# Shaping a nanobody against 6-carboxy-5,6,7,8-tetrahydropterin synthase

How do you cover a protein surface where oily and charged groups lie side by side? Our site, on the Lactobacillus enzyme 6-carboxy-5,6,7,8-tetrahydropterin synthase, sets aromatic rings and a methionine among several glutamates and a lysine. Burying the first kind tends to pay, while taking water from the second has a cost. Nothing here was measured at the bench: the structures and all effects on binding are a model's predictions.

Here is the target: MVKIKKNYKITSFLNASFTINYKRETDHKRANTFEIVCFISTNEKFIPFSDFENAIEKVIKPLSNKYLNDLPQFESKFFSTEMLSEYLATEISKELKIIKSKLHRIEVSEDPIRTVCLEVK

And here is the starting nanobody: EVQLVESGGGVVQPGGSLRLSCAASGFTSSPTIMYWYRQAAGIERELIASIVGLSFTGYVDSVKGRFTISRDNSENTMYLQMNSLRAEDTGLYYCAALETSPRGAKKYWGQGTLVTVSS

Computed backbone of the complex, before any changes:
């Protein structure tokens, strides 16, 4: 008997502006495209990719094309790619749970060479 | 309805310690982000610490190394351990929590607990 474990990989993009050093003279508001990769499993016998995509989009859409430091989720003093990654992991997990699915790992890339990787337990 | 109730404030001498608690209730699910703010007389309320998700913490420089934010396993209670207290730490301490929904995000506030550091 073959035992198969299915995981899904969903890639999404978030266009947003932000300042990590907002109160420092050396940095200003920046725009960036974050690449967000989610590794998902589900307890559902059949689930379309669009269900995962919609769950992730509910979390990403309110952030899209916004200045992230101004959002109530983020205080400008603490904003970082790590904070964004923790926020996305937590909120996406909540949305996935509604469809009996689990986020196992999220990768948030601020650029092609810098990625925050979180394992979700 | 959502409620945040702070406790643990009091009068302490410089160099002393206090542990503040914030009990959260009425949320559909555990708040993703919880915060501690403080307000000294005549000053705007300032964010001093936050905790995101399971363990990602942030602190302003003035409290880093002296204060520790944490949550219990149920995620319904948040704490602020305050060590090496100074006179400038005197103020009203508020907890805050963020409730998110498909309609947006709303921050809720407690009523505050007073901390007085006096010689």
């Amino acid at each position: 008997m073959v035992k198969i474990k299915k995981n899904y990989k969903i890639t999404s993009f978030l266009n947003a502006s932000f300042t990590i050093n907002y109160k420092r003279e050396t940095d200003h508001k920046r725009a960036n495209t974050f690449e967000i990769v989610c590794f998902i499993s589900t307890n559902e016998k059949f689930i379309p990719f669009s269900d995962f995509e919609n769950a992730i989009e509910k979390v990403i859409k309110p952030l899209s094309n916004k200045y992230l430091n101004d959002l109530p989720q983020f205080e400008s003093k603490f904003f970082s790619t790590e904070m964004l990654s923790e926020y996305l992991a937590t909120e996406i997990s909540k949305e996935l749970k509604i469809i009996k699915s689990k986020l196992h790992r999220i990768e948030v890339s601020e650029d092609p060479i810098r990625t925050v990787c979180l394992e979700v337990k | 309805e959502v409620q945040l109730v702070e406790s643990g404030g009091g009068v302490v001498q410089p160099g002393g310690s206090l542990r503040l608690s914030c009990a959260a209730s009425g949320f559909t699910s555990s708040p993703t982000i919880m915060y501690w703010y403080r307000q000294a007389a005549g000053i705007e309320r300032e964010l001093i610490a936050s905790i995101v998700g399971l363990s990602f913490t942030g602190y302003v420089d003035s409290v880093k190394g002296r204060f520790t934010i944490s949550r219990d396993n149920s995620e319904n209670t948040m704490y602020l351990q305050m060590n090496s207290l100074r006179a400038e730490d005197t103020g009203l301490y508020y907890c805050a929590a963020l409730e998110t929904s498909p309609r947006g995000a709303k921050k809720y506030w407690g009523q505050g607990t007073l901390v007085t550091v006096s010689s």

Numbering runs sequentially along each chain, with no antibody scheme, and residues belong to the nanobody unless I call them the target's. At the outset, CDR1 and CDR2 lie against the target helix from E82 to K94, while CDR3 and the framework meet the target loop from P72 to F78. Each mutant is made from, and compared with, the best design so far, which I call the parent sequence.

1. P31S+F56K is a much poorer predicted binder. In the parent sequence, P31 of CDR1 only grazes target K94, while F56 of CDR2 lies against target E82, M83 and E86. The mutant cannot be placed reliably on the target. Lysine might seem suited to those glutamates, but it probably replaces the ring's broad surface poorly, and losing proline may also loosen CDR1.

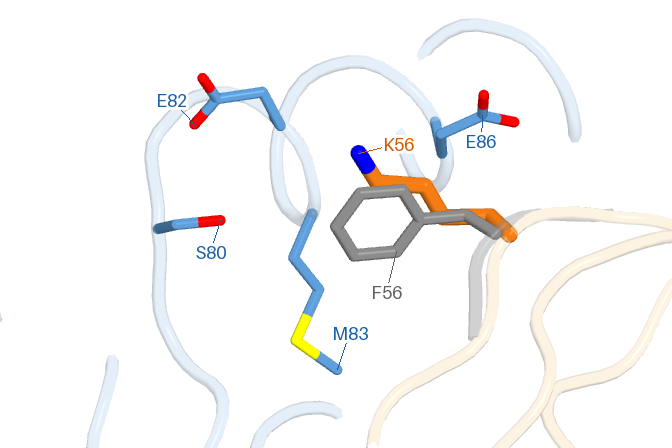
F56K overlaid on the parent pose near target S80, E82, M83 and E86, with the old side chain gray, the new one orange and target residues blue. Only one of the repeated predictions is pictured each time, with dashes for its possible hydrogen bonds; the discussion ignores those that don't recur across predictions.

2. S29F is predicted to be tolerated, with no real gain, so the parent sequence stays. This CDR1 serine hardly reaches target K94, whereas phenylalanine rests against it, and V52 picks up target Y87. Extra contact does not always pay.

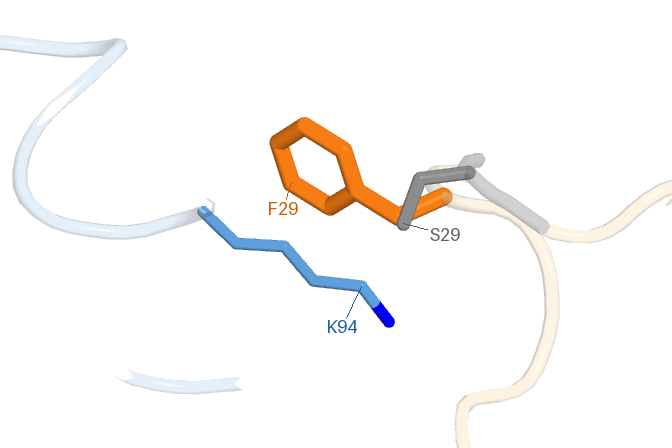
S29F beside target K94.

3. With G58I+A105Q, predicted binding is about the same, and neither substitution is kept. In CDR2, isoleucine covers target F78 and M83, where glycine only brushed the ring. In CDR3, glutamine trades alanine's packing against target Q73 for a hydrogen bond, and framework L47 gains a backbone bond to target K77. The contacts don't explain why nothing improves.

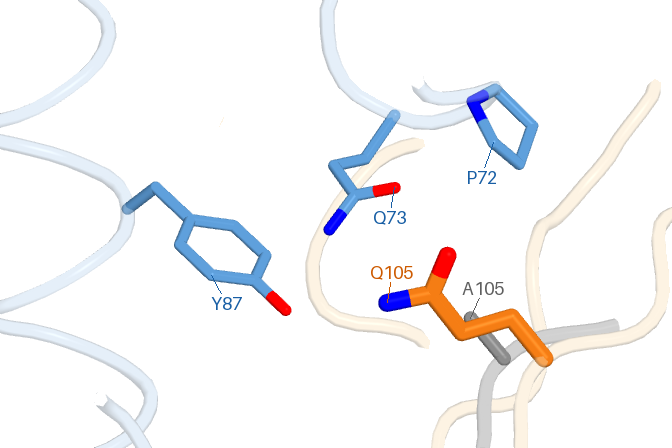
A105Q with target P72, Q73 and Y87.

4. V52G+G58P is predicted to be severely damaging. No dependable complex emerges from these two CDR2 substitutions. Glycine removes the side chain that sat against target M83 and E86, and proline restricts the backbone near target F78. Either could be responsible.

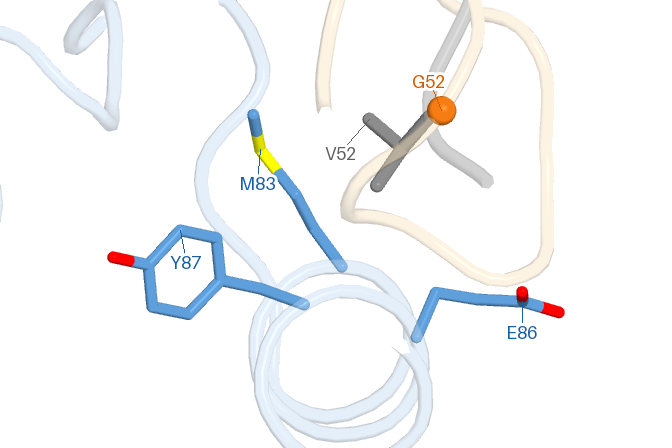
V52G overlaid on the parent pose, with target M83, E86 and Y87.

5. I33V+L54E is a better predicted binder and becomes the parent sequence. The shorter valine in CDR1 keeps target Y87 but lets go of target Q73. In CDR2, L54 had no lasting partner, and now both E54 and S55 make backbone hydrogen bonds to target E86. V52 also reaches target Y87, and S29 bonds to target K94. The loops may settle closer to the helix, though we cannot say which substitution matters.

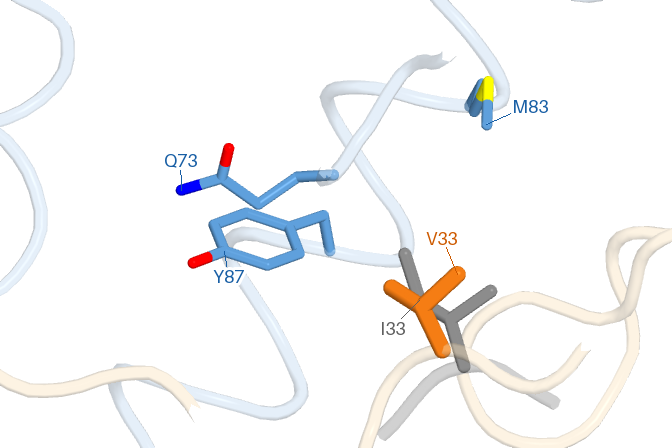
I33V among target Q73, M83 and Y87.

6. Predicted binding is far weaker for T32V+G53R, which finds no convincing position on the target. T32 of CDR1 nestles against target Y87, T90 and E91 and hydrogen-bonds to target E91 and K94. Valine has its shape but lacks its hydroxyl. Arginine, meanwhile, may crowd the spot where G53 of CDR2 skims target E86 and T90.

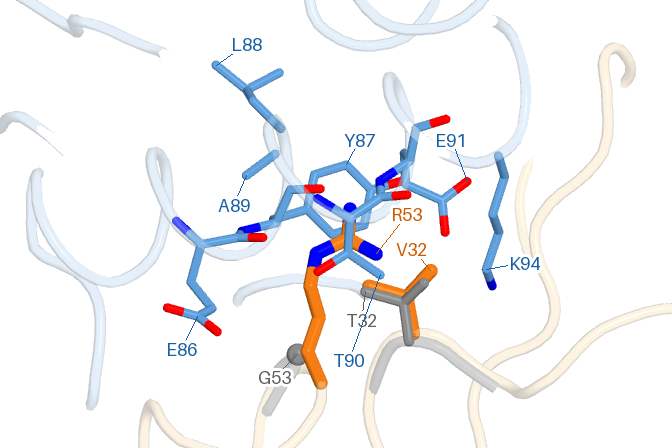
T32V+G53R overlaid on the parent pose, with target E86, Y87, T90, E91 and K94.

7. S55Y+P102I leaves predicted binding essentially unchanged and is set aside. In CDR2, tyrosine keeps the backbone bond to target E86 and exchanges serine's other hydrogen bond for packing, perhaps an even trade. In CDR3, isoleucine loses only proline's faint contact with target P62.

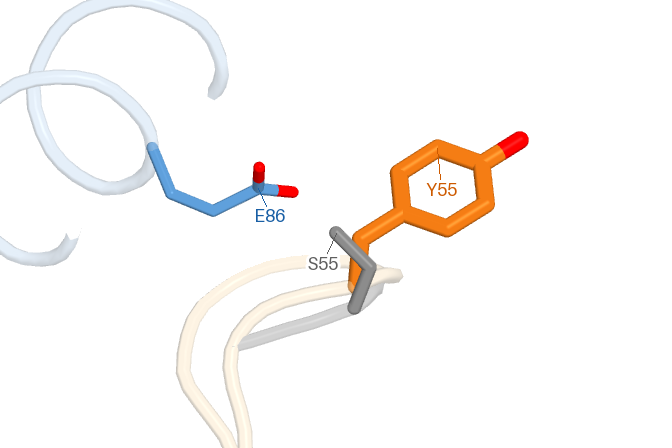
S55Y next to target E86.

8. G53Q alone gives a far poorer predicted binder, with no trustworthy arrangement of the two proteins. So replacing this glycine does harm even with T32 intact. Glutamine, like arginine earlier, probably lacks room beside target E86 and T90, or else CDR2 needs a turn that glycine makes most easily.

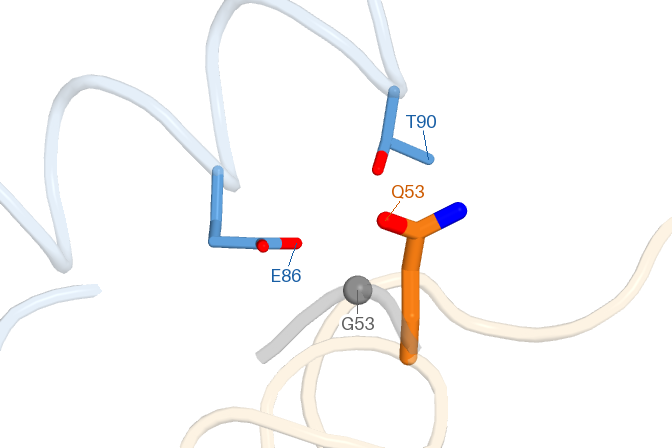
G53Q with target E86 and T90.

9. G58N+Y59F is predicted to be advantageous, and we carry both CDR2 substitutions forward. Asparagine leans on target F78, which glycine scarcely met, while position 59 stays at the fringe of that ring with or without its hydroxyl. Fuller coverage of the ring may help, but E54 and S55 lose their hydrogen bonds to target E86, so the contacts explain the gain only in part.

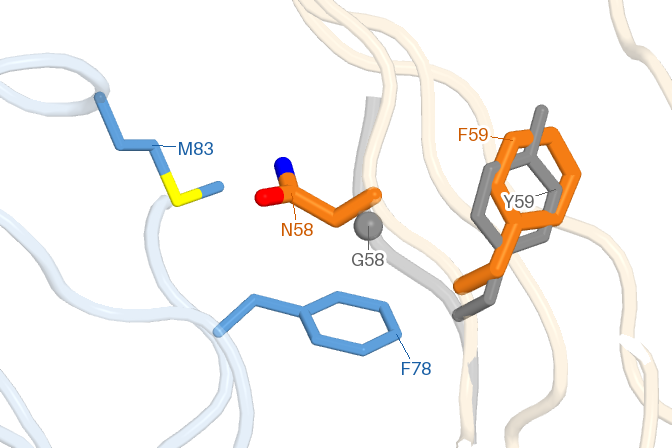
G58N+Y59F near target F78 and M83.

10. For T32S+A105S, predicted binding is much weaker. S32 retains threonine's partners on the helix, hydrogen bonds included. In CDR3, alanine sat against target Q73, and serine merely brushes target P72 and Q73. The missing methyl at 32 or the added polarity at 105 may matter, but such modest contact changes hardly account for so large a drop.

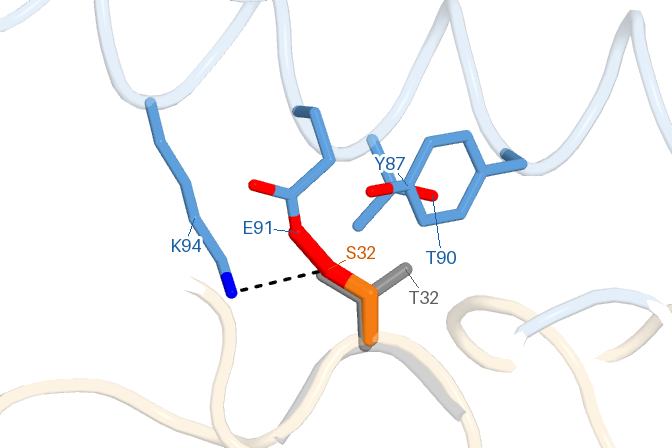
T32S against target Y87, T90, E91 and K94.

11. S30E+S101Y is a poorer predicted binder. Glutamate in CDR1 keeps serine's backbone hydrogen bond to target K94 but forms no salt bridge with it. Tyrosine in CDR3 gives up a glancing contact with target P62, while L47 gains one with target K77. The cause of the loss is unclear, but notice that nearby opposite charges need not pair.

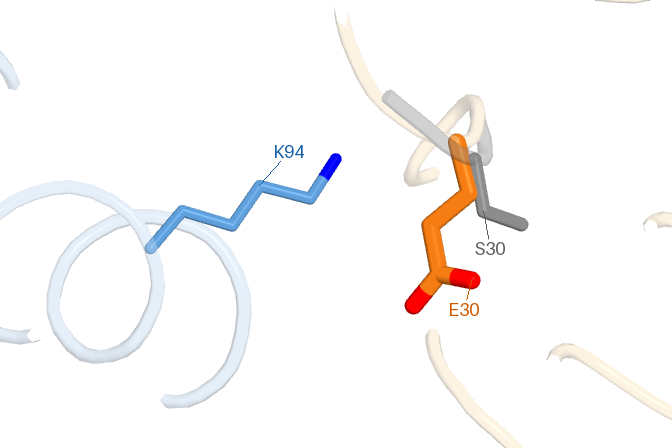
S30E beside target K94.

12. T32S+V33F is predicted to be highly damaging, and the complex can no longer be modelled with confidence. V33 rested on target Y87, where a phenyl ring may be too bulky. However, T32S has already appeared in one large loss, so we cannot assign the blame.

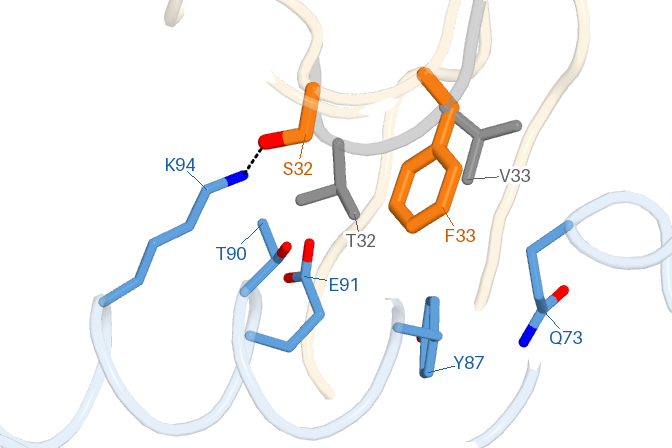
T32S+V33F with target Q73, Y87, T90, E91 and K94.

13. V33F+F59Y is also a much poorer predicted binder, again without a reliable placement. Here T32 is intact, and position 59, at the edge of target F78, simply regains a tyrosine that earlier designs accommodated. Crowding by F33 near target Y87 is the likelier cause, although it is not tested alone.

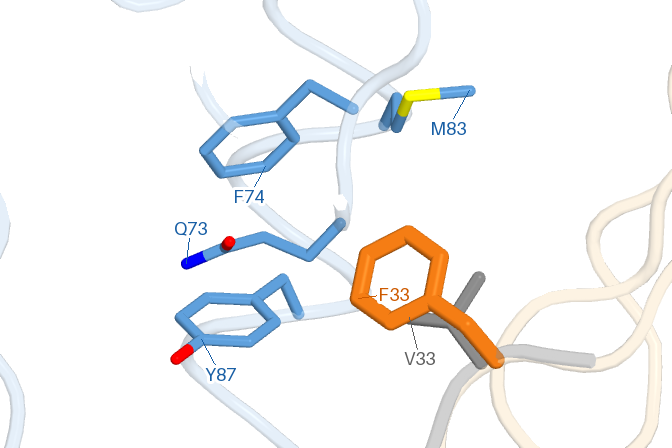
V33F among target Q73, F74, M83 and Y87.

14. With L98I, predicted binding is far stronger, and this mutant becomes the parent sequence. Both isomers sit in CDR3 against target P72 and Q73, so look at the neighbours: V33 now meets target Q73, T100 meets target Y87, and A105 meets target P72. Moving the side chain's branch nearer the backbone seems to let CDR1 and CDR3 fit more snugly.

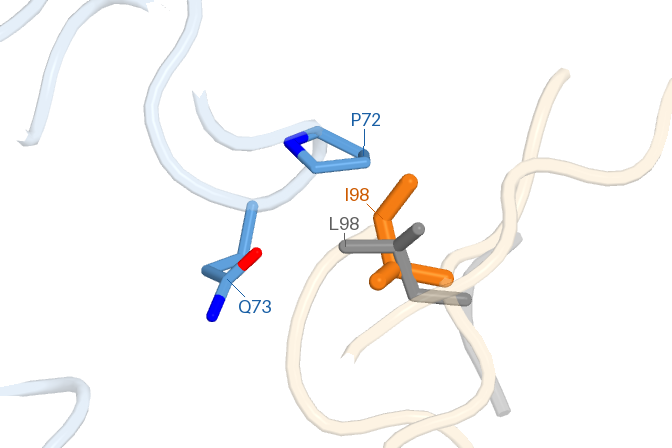
L98I against target P72 and Q73.

15. V52K+P102R is predicted to be very damaging, leaving no credible bound structure. V52 fits against target M83, E86 and Y87, where lysine would probably have to bury a long, charged chain. P102 only skirts target P62, but replacing it could reshape CDR3 and contribute too.

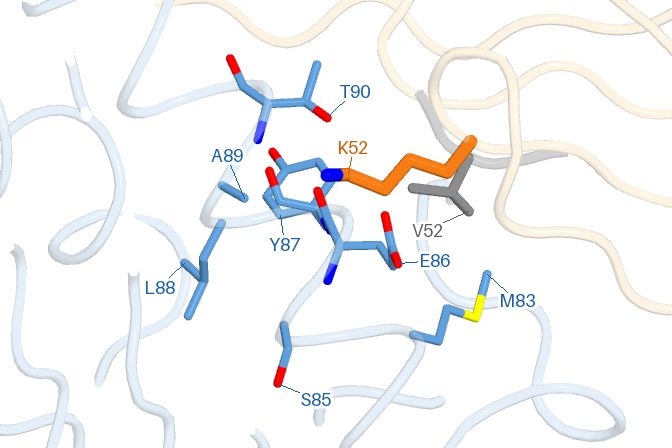
V52K overlaid on the parent pose, with target M83, E86, Y87 and T90.

16. Predicted binding is much weaker with S50Y+F59M, and the nanobody's position becomes uncertain. The small S50 of CDR2 already touches target F78, so tyrosine may collide with that ring. F59 has little contact with it, though an effect of methionine cannot be excluded.

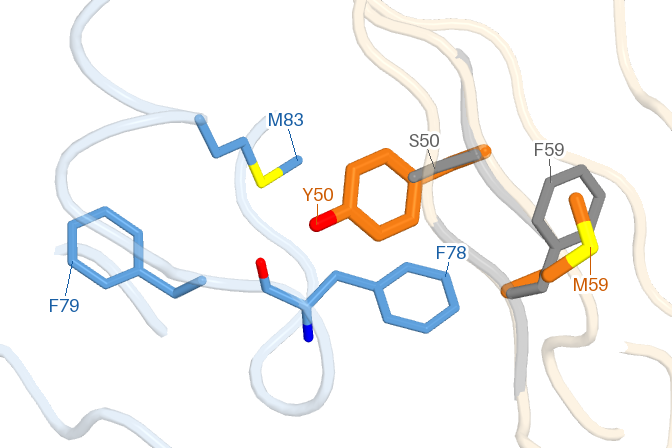
S50Y+F59M overlaid on the parent pose, with target F78, F79 and M83.

17. S29T+Y35F, both in CDR1, is predicted to be tolerated but no better, and is not kept. F35 still lies against target E75 but loses tyrosine's hydrogen bonds to the target backbone from P72 to E75. T29 bonds to and presses against target K94, which serine hardly reached. T100 gains packing with target E91 as A105 leaves target P72. Gains and losses may cancel.

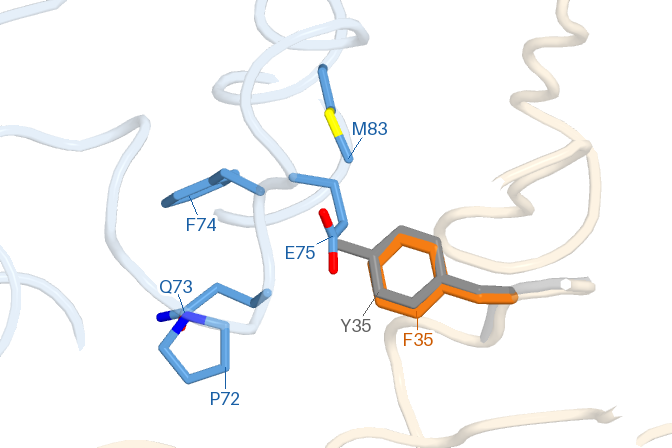
Y35F with target P72, Q73, F74, E75 and M83.

18. F56Y+F59V makes little difference to predicted binding, so the parent sequence stands. Tyrosine preserves the ring's contacts with target E82, M83 and E86 and adds a hydrogen bond to target S80. Valine remains as marginal to target F78 as phenylalanine was, suggesting that position 59 need not be aromatic.

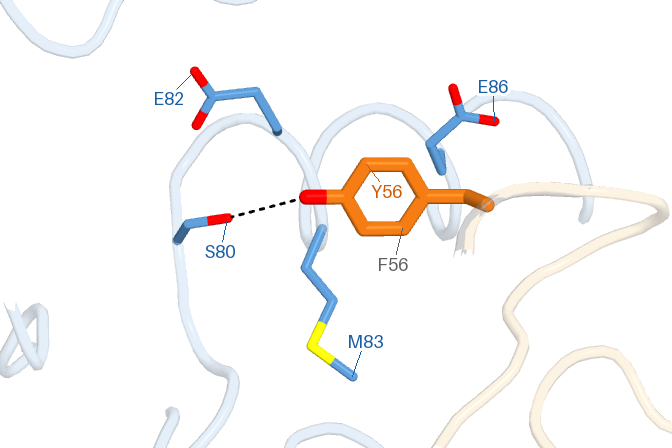
F56Y with target S80, E82, M83 and E86.

19. V33N is a poorer predicted binder. Asparagine stays against target Q73 and bonds to its backbone, but abandons target Y87. Nearby, Y35 loses its bond to target P72. New contacts from S29 to target K94 and from Y35 to target M83 do not compensate, which suggests that compact, nonpolar packing at 33 is worth more than a hydrogen bond.

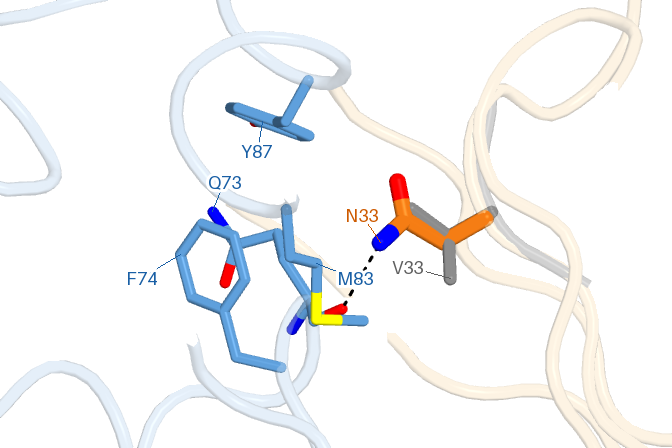
V33N among target Q73, F74, M83 and Y87.

The best design overall is mutant 14, which carries I33V+L54E+G58N+Y59F+L98I. It is a far better predicted binder than the starting nanobody, and its interface is modelled with confidence.

Its sequence is: EVQLVESGGGVVQPGGSLRLSCAASGFTSSPTVMYWYRQAAGIERELIASIVGESFTNFVDSVKGRFTISRDNSENTMYLQMNSLRAEDTGLYYCAAIETSPRGAKKYWGQGTLVTVSS

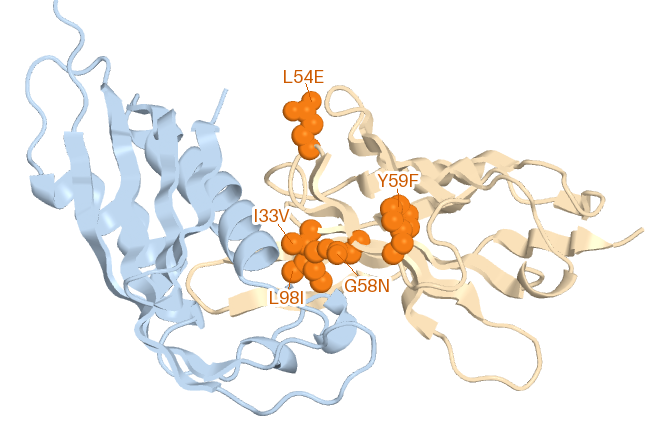
The whole final complex, with the target pale blue, the nanobody pale orange and side chains that differ from the start as orange spheres.

So what does this target want? Along its helix, the predictions favor threonine at 32, bonding to target E91 and K94, and compact nonpolar side chains at 33 and 52 around target Y87. They also favor glycine at 53 and an aromatic ring at 56 over target M83.

Along the target loop, the clearest predicted preference is isoleucine over leucine at 98, against target P72 and Q73. Y35 bonds to that loop's backbone, though phenylalanine is tolerated alongside S29T. Y37 and K107, never varied, give target E75 a hydrogen bond and a salt bridge. L47, S50, N58 and V60 surround target F78, with N58 favored in combination with F59.

The predictions argue against a long side chain at 53 and a polar amide at 33. Less directly, since the evidence comes from paired substitutions, they warn against large rings at 33 or 50, against replacing T32 or stripping V52 down to glycine, and against putting lysine at 52 or 56 merely because target glutamates are near.